The target was a STAS domain-containing protein from Actinoplanes.

Target sequence: MYMTDPHYEIQRTRGRTGITVHLHLSGAFDRDAGRVLRTAMRDTFASGRRGLRVFVDVSAVESIGSECIDLLLVGYTRALRAGHGYEIVNAHGHIRQALALTGLCEPETLYAPDDWTGDLIGTPTPYSV

Starting minibinder sequence: EISFAVRVVELEKKSKTFEELKEAVKKAYYKRFPDFDDPEEFEEELKAFLFYAKRLFNKYNGR

Backbone model:
């Protein structure tokens, strides 16, 4: 098997609005990686703190299987139910294609607090124009 | 070997109401995962997919 073993690393950054959590995933997240990803998600949310902003960085992910795609979705719903922000970032190539079918790569701005600027929206919205 | 998340997206496209979508997702979930050893995990994952289905439905149907 040429694929790198699945790994994760968590970096927490304290800011004015709360804690930002970067979950960095690397290697092959195929059939055997579900246990690793479940552990990564548990560790990501383990602090018990409210109002986290979670960024799941998949730039170093070599492959992703159906179980792991589903676990990323479960992480998304867990974050929303707990009042956290959650976004998949740096998805490219076939990883982006796989995640885009679920909407995870084209996420709504689910954790956008009122203090961020909304100028990234290129389509007319009824309330701003 | 498509993920169940993608199956939910496909079911949302075919559903006219959220109740129709909810029942379709439940039916597909039980068909795909008929024997599950951890009942707590089984229910939490189903809740996650139903929550996802509701957000997809609201996004594309203005609810």

All structures and binding effects described here were computed rather than measured, and they may be mistaken.

## Candidate 1: A48N

Binder residue A48, in helix 3, rested against target V74. Following A48N, the binder was predicted to bind about as tightly as the starting design, which remained the running best. In a shifted pose, the asparagine kept that contact and formed hydrogen bonds to target T77, R81 and the backbone of R78. These bonds may only have repaid the cost of stripping water from the amide.

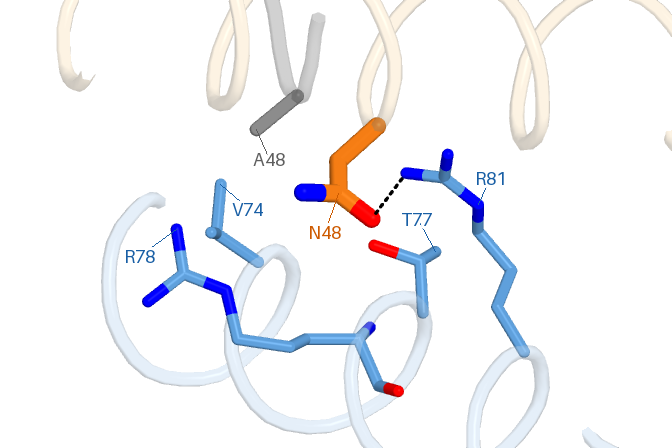
A48N beside target V74, T77, R78 and R81, with the old side chain gray, the new one orange and target residues blue. Here and below, any dashes link polar atoms that lie close in one sampled model; the discussion ignores those that don't recur across predictions.

## Candidate 2: V6K

V6, in binder helix 1, touched target L101. With V6K, the binder ended up with about the same predicted binding, and valine was retained. The pose shifted, the lysine formed a salt bridge with target D115, and binder Y52 reached target L120. These gains probably offset the lost hydrophobic contact.

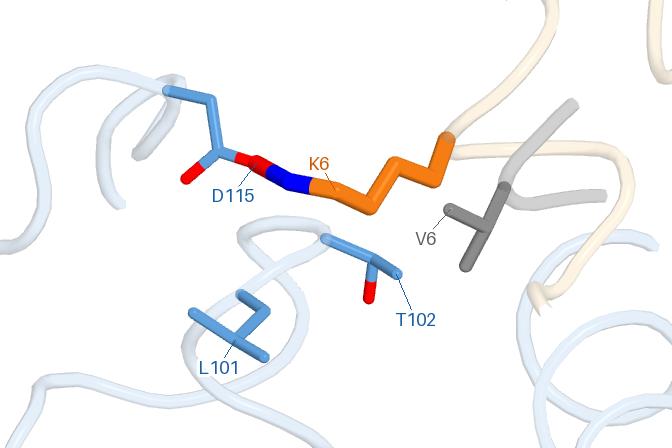
V6K with target L101, T102 and D115.

## Candidate 3: E44D

E44, in binder helix 3, formed a salt bridge with target R81. Under E44D, the modelled interaction was essentially unaffected, and the change was set aside. The shorter aspartate paired with both target R78 and R81 in a shifted pose. Water competes for charged groups, which may explain why a second salt bridge added little.

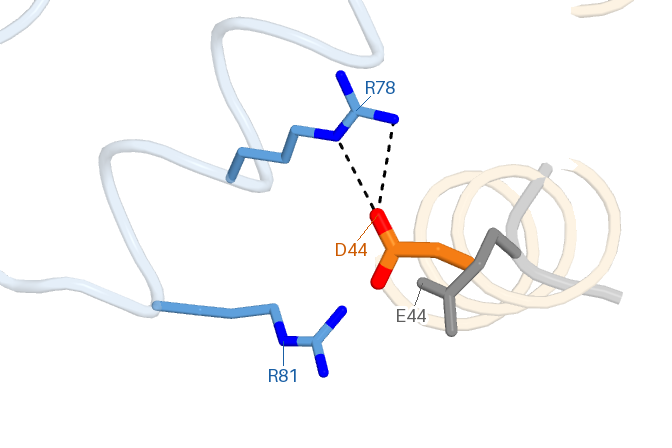
E44D with target R78 and R81.

## Candidate 4: A5D

A5, in binder helix 1, lay against target T102 and made a backbone hydrogen bond to target D70. Of the running best and the A5D variant, neither was clearly the better predicted binder, so alanine stayed. The binder moved, placing the aspartate against target L73. Binder R32 gained bonds to target S66 and D70, while binder S3 and A48 lost their packing. The rearrangement seemed to trade one set of contacts for another of similar value.

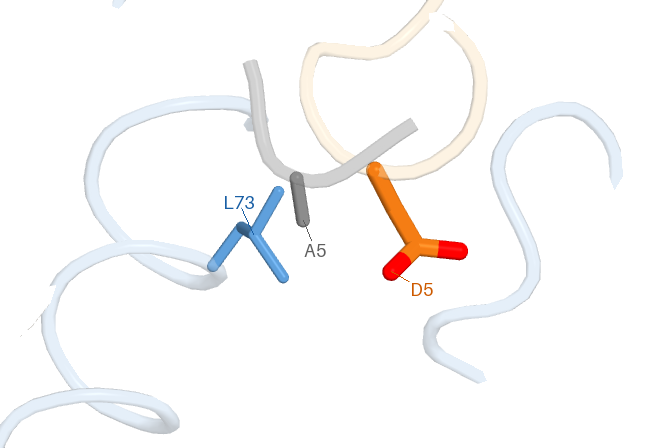
A5D near target L73, with the old binder overlaid on the new pose.

## Candidate 5: A5R

The same binder alanine, beside target D70 and T102, was next replaced by arginine. Carrying A5R, the binder was expected to attach less firmly, and the change was dropped. No reliable pose emerged. Since aspartate had been tolerated, the likely difficulty was arginine's length or its positive charge, which is generally unfavourable at the start of a helix.

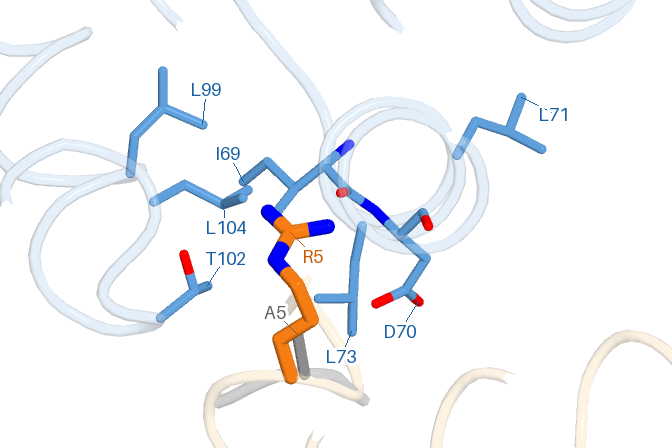
A5R overlaid on the earlier design's pose, near target I69, D70, L73 and T102.

## Candidate 6: V9I

V9, in binder helix 1, only grazed target L101. Following V9I, the binder was predicted to bind more tightly, and this candidate became the running best. The pose shifted, and the isoleucine lightly brushed target L101 and T102. Its extra carbon may have improved the seating of the helix, although such faint contacts did not explain the gain.

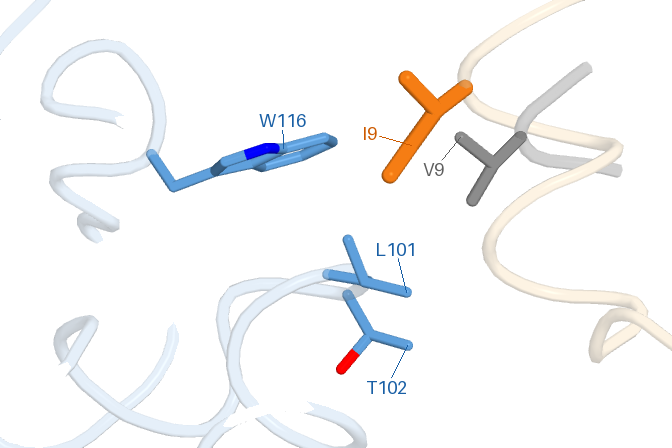
V9I with target L101, T102 and W116.

## Candidate 7: F49K

F49, in binder helix 3, packed against target D70, L73 and V74. As for F49K, predicted binding ended up far worse, and phenylalanine was kept. The variant could not be placed on the target with confidence. Although lysine might have paired with target D70, a flexible, charged chain was probably a poor substitute for a ring covering two hydrophobic residues.

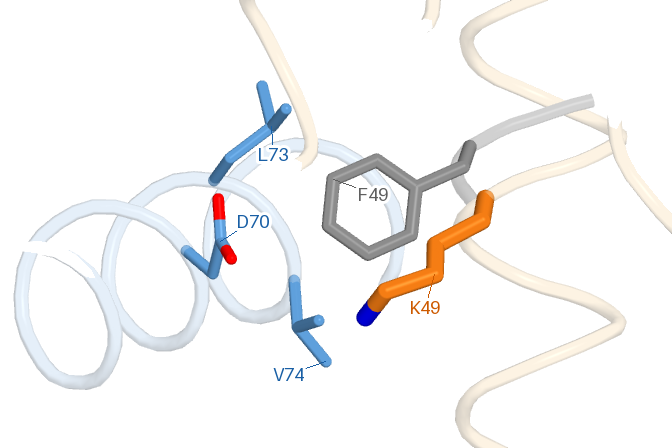
F49K with target D70, L73 and V74.

## Candidate 8: D37E

D37 lay in a binder loop and made no lasting contact with the target. Under D37E, the computed interaction was little affected, and the running best stood. Glutamate found no steady partner either, so keeping the same charge away from the interface presumably altered little.

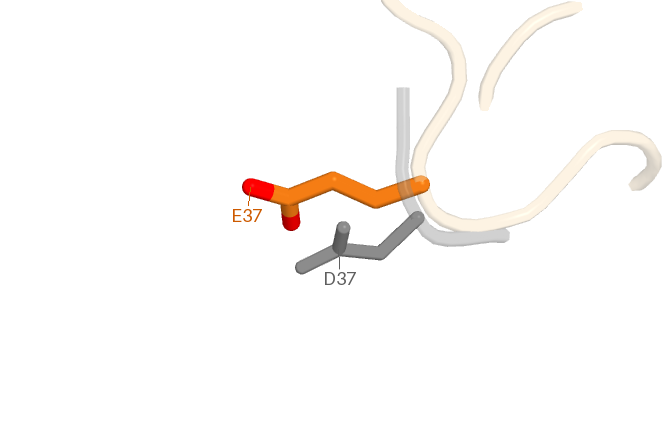
D37E with the old binder overlaid on the new pose and no target residue close enough to draw.

## Candidate 9: S3R

S3, just before binder helix 1, sat against target S66 and I69. Of the running best and the S3R variant, the better predicted binder by far was the running best, which was kept. The variant had no dependable pose. Arginine may have been too bulky for a place where the binder's backbone approached the target closely.

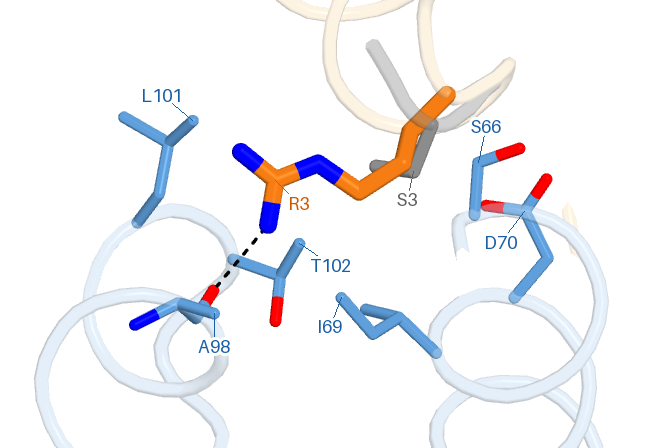
S3R with target S66, I69, D70 and T102.

## Candidate 10: K59D

K59, late in binder helix 3, touched target D119. Carrying K59D, the binder was predicted to attach with about equal firmness, and lysine stayed. The aspartate touched target I121 instead. Tolerance of a charge reversal suggested that this position contributed little.

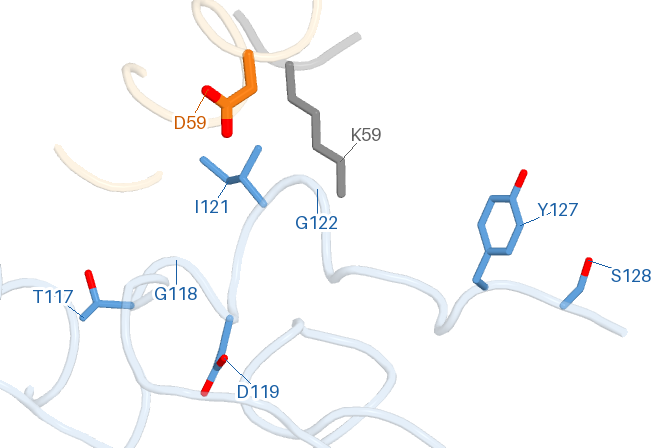
K59D with target T117, G118, D119 and I121.

## Candidate 11: E41I

E41, in binder helix 3, lay against target R38 and formed a salt bridge with it. Following E41I, the binder was predicted to bind far more tightly and became the running best. Isoleucine kept the packing without the charge pair. Elsewhere, binder L56 met target L120, and binder E44 lost its bridge to target R81. Arginine has a hydrocarbon stem as well as a charged tip, and covering that stem may have been worth more than pairing with the charge.

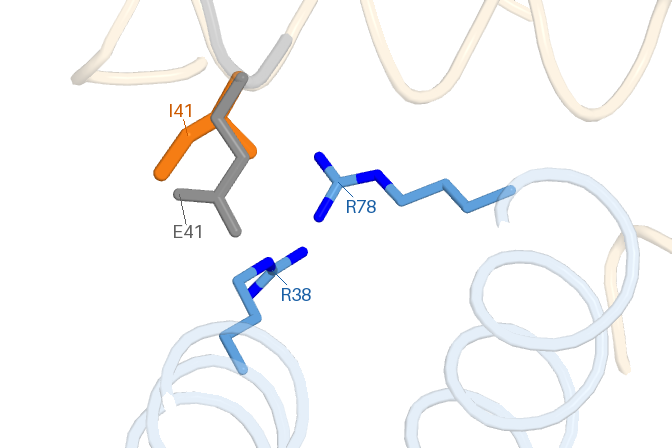
E41I with target R38 and R78.

## Candidate 12: K47G

K47, in binder helix 3, made only glancing contact with target R81. With K47G, the binder ended up with much the same modelled binding, and the change was not adopted. Glycine remained marginally in touch with that arginine, and binder R55 reached target L120. Any relief of charge repulsion may have been cancelled by glycine's tendency to loosen helices.

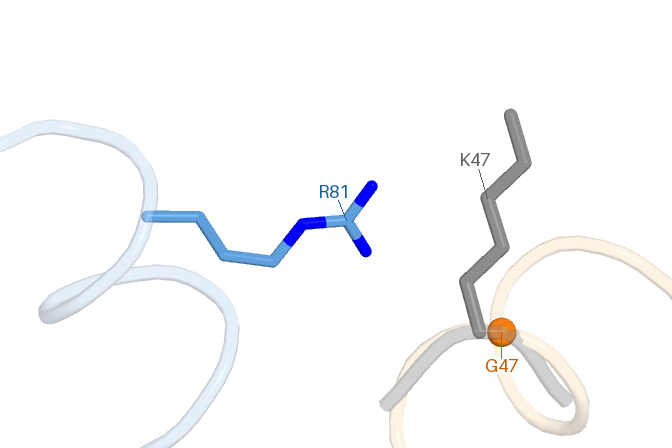
K47G with target R81.

## Candidate 13: F4V+F49I+R55E

F4, in binder helix 1, made a backbone hydrogen bond to target D70. In binder helix 3, F49 covered target D70, L73 and V74, and R55 touched target L80. Under F4V+F49I+R55E, the interaction was predicted to be strongly disfavoured, and all three changes were discarded. No trustworthy pose was obtained. Loss of the ring at position 49 was a plausible cause, given F49K, but the effects could not be separated.

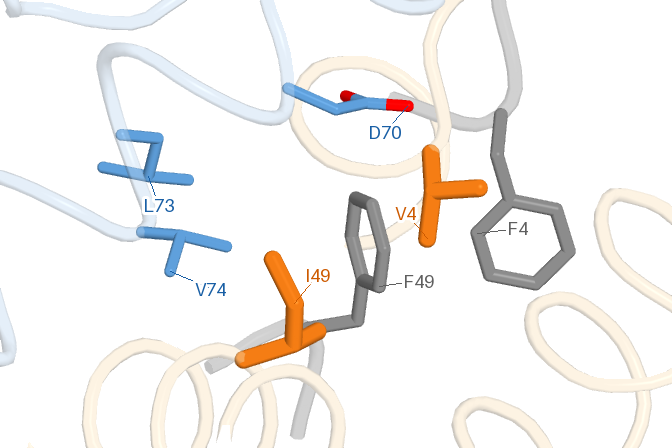
F49I and F4V with target D70, L73 and V74.

## Candidate 14: S3L+A48L+F49Y

Binder loop residue S3 touched target S66 and I69. In binder helix 3, A48 met target V74 and T77, and F49 met target D70, L73 and V74. Between the running best and S3L+A48L+F49Y, the prediction heavily favoured the running best, which stood. The variant's placement was uncertain. Each change enlarged an interface side chain, so crowding was plausible, though no single change could be blamed.

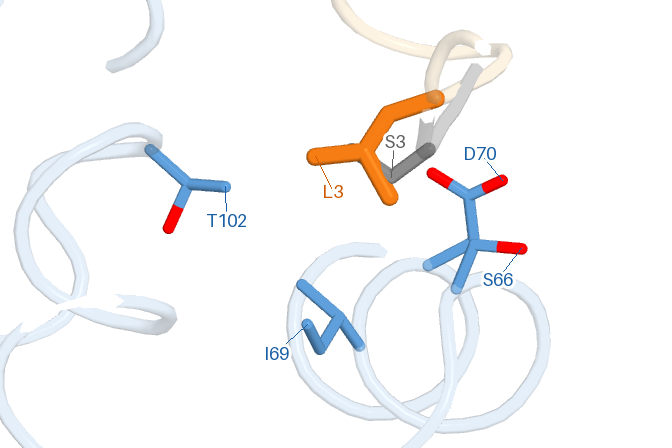
S3L with target S66, I69, D70 and T102.

## Candidate 15: A48G

Binder A48, against target V74 and T77, was next changed alone. Carrying A48G, the binder was expected to attach more firmly, and it became the running best. Glycine only skimmed target T77 and R81, and binder E44 regained its salt bridge to the latter. Removing the methyl group may have let the helices settle together more comfortably, whereas asparagine had perhaps offset its bulk with hydrogen bonds.

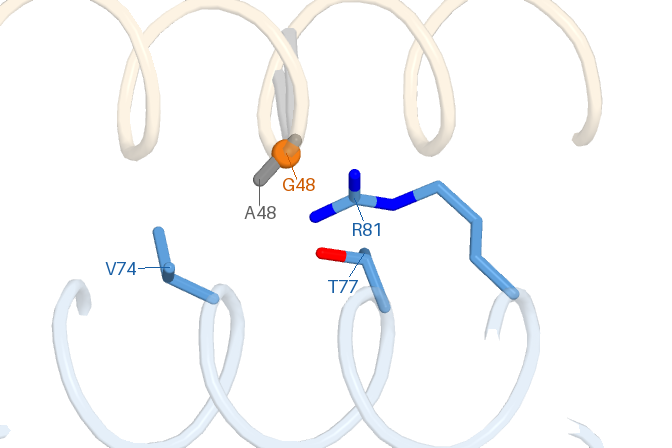
A48G with target V74, T77 and R81.

## Candidate 16: E1Q+S3P+R55M

In the binder's opening loop, E1 touched target S66, and S3 touched target S66 and I69. R55, in binder helix 3, lay against target L80 and L120. Following E1Q+S3P+R55M, the binder was predicted to bind more tightly, and all three changes entered the running best. Glutamine scarcely reached target S66, proline kept serine's contacts, and methionine packed against target L80 and T123. Proline may have stiffened the entry to helix 1, and methionine may have suited the nearby leucine, but the gain could be credited only to the set.

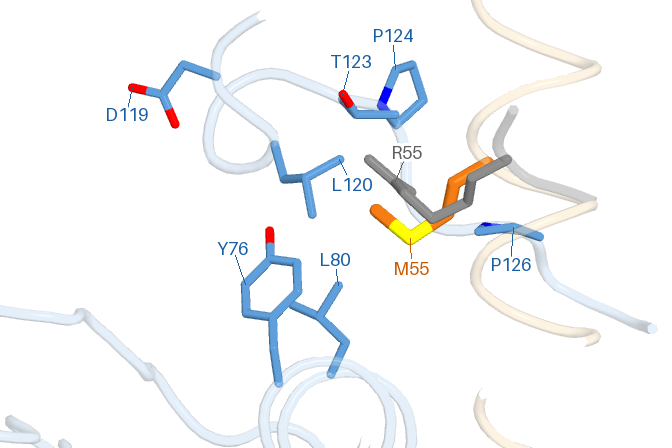
R55M with target Y76, L80, L120 and T123.

## Candidate 17: E44S

E44, in binder helix 3, was paired with target R81. As for E44S, predicted binding ended up about as before, and glutamate was retained. Serine made no persistent target contact, while binder V6 gained packing against target L101. Together with E44D, this suggested that the salt bridge was dispensable.

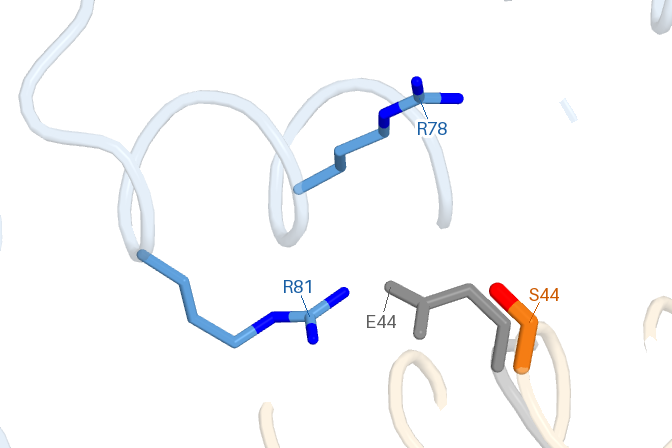
E44S with target R78 and R81.

## The resulting design

The overall best was candidate 16, which carried E1Q+S3P+V9I+E41I+A48G+R55M. It was predicted to bind far better than the starting design, through a confidently modelled interface.

Final sequence: QIPFAVRVIELEKKSKTFEELKEAVKKAYYKRFPDFDDPEIFEEELKGFLFYAKMLFNKYNGR

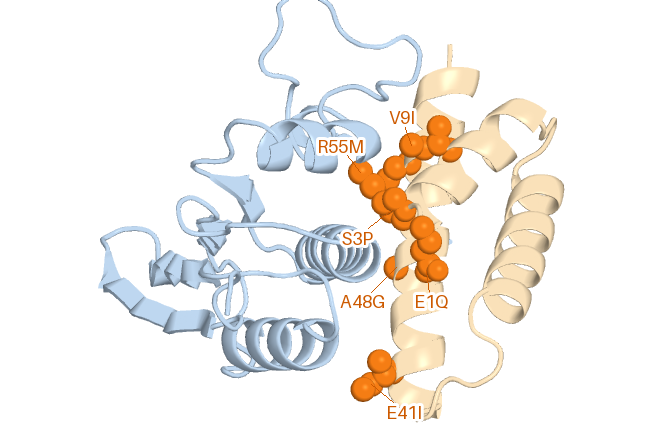
The whole final complex, with the target pale blue, the binder pale orange and side chains that differ from the start as orange spheres.

The predictions favoured a largely hydrophobic face on binder helix 3. F49 covered target D70 and V74, F51 met target T77, L80 and R81, and Y52 met target L73 and L120 while bonding to the backbone of target T102. Of these aromatic residues only F49 was varied, and every candidate lacking it fared far worse. The backbones of binder F4 and A5 provided a second anchor at target D70.

Around this core, the predictions favoured isoleucine at binder position 41, against target R38, which kept a salt bridge to binder E45. They also favoured isoleucine at binder position 9, glycine at 48 and, as a group, Q1, P3 and M55. They disfavoured arginine at 3 or 5, lysine at 49, and enlarging 3, 48 and 49 together. Added salt bridges and hydrogen bonds brought no clear predicted gain, so this target appeared to reward close fit and nonpolar packing more than extra polar contacts.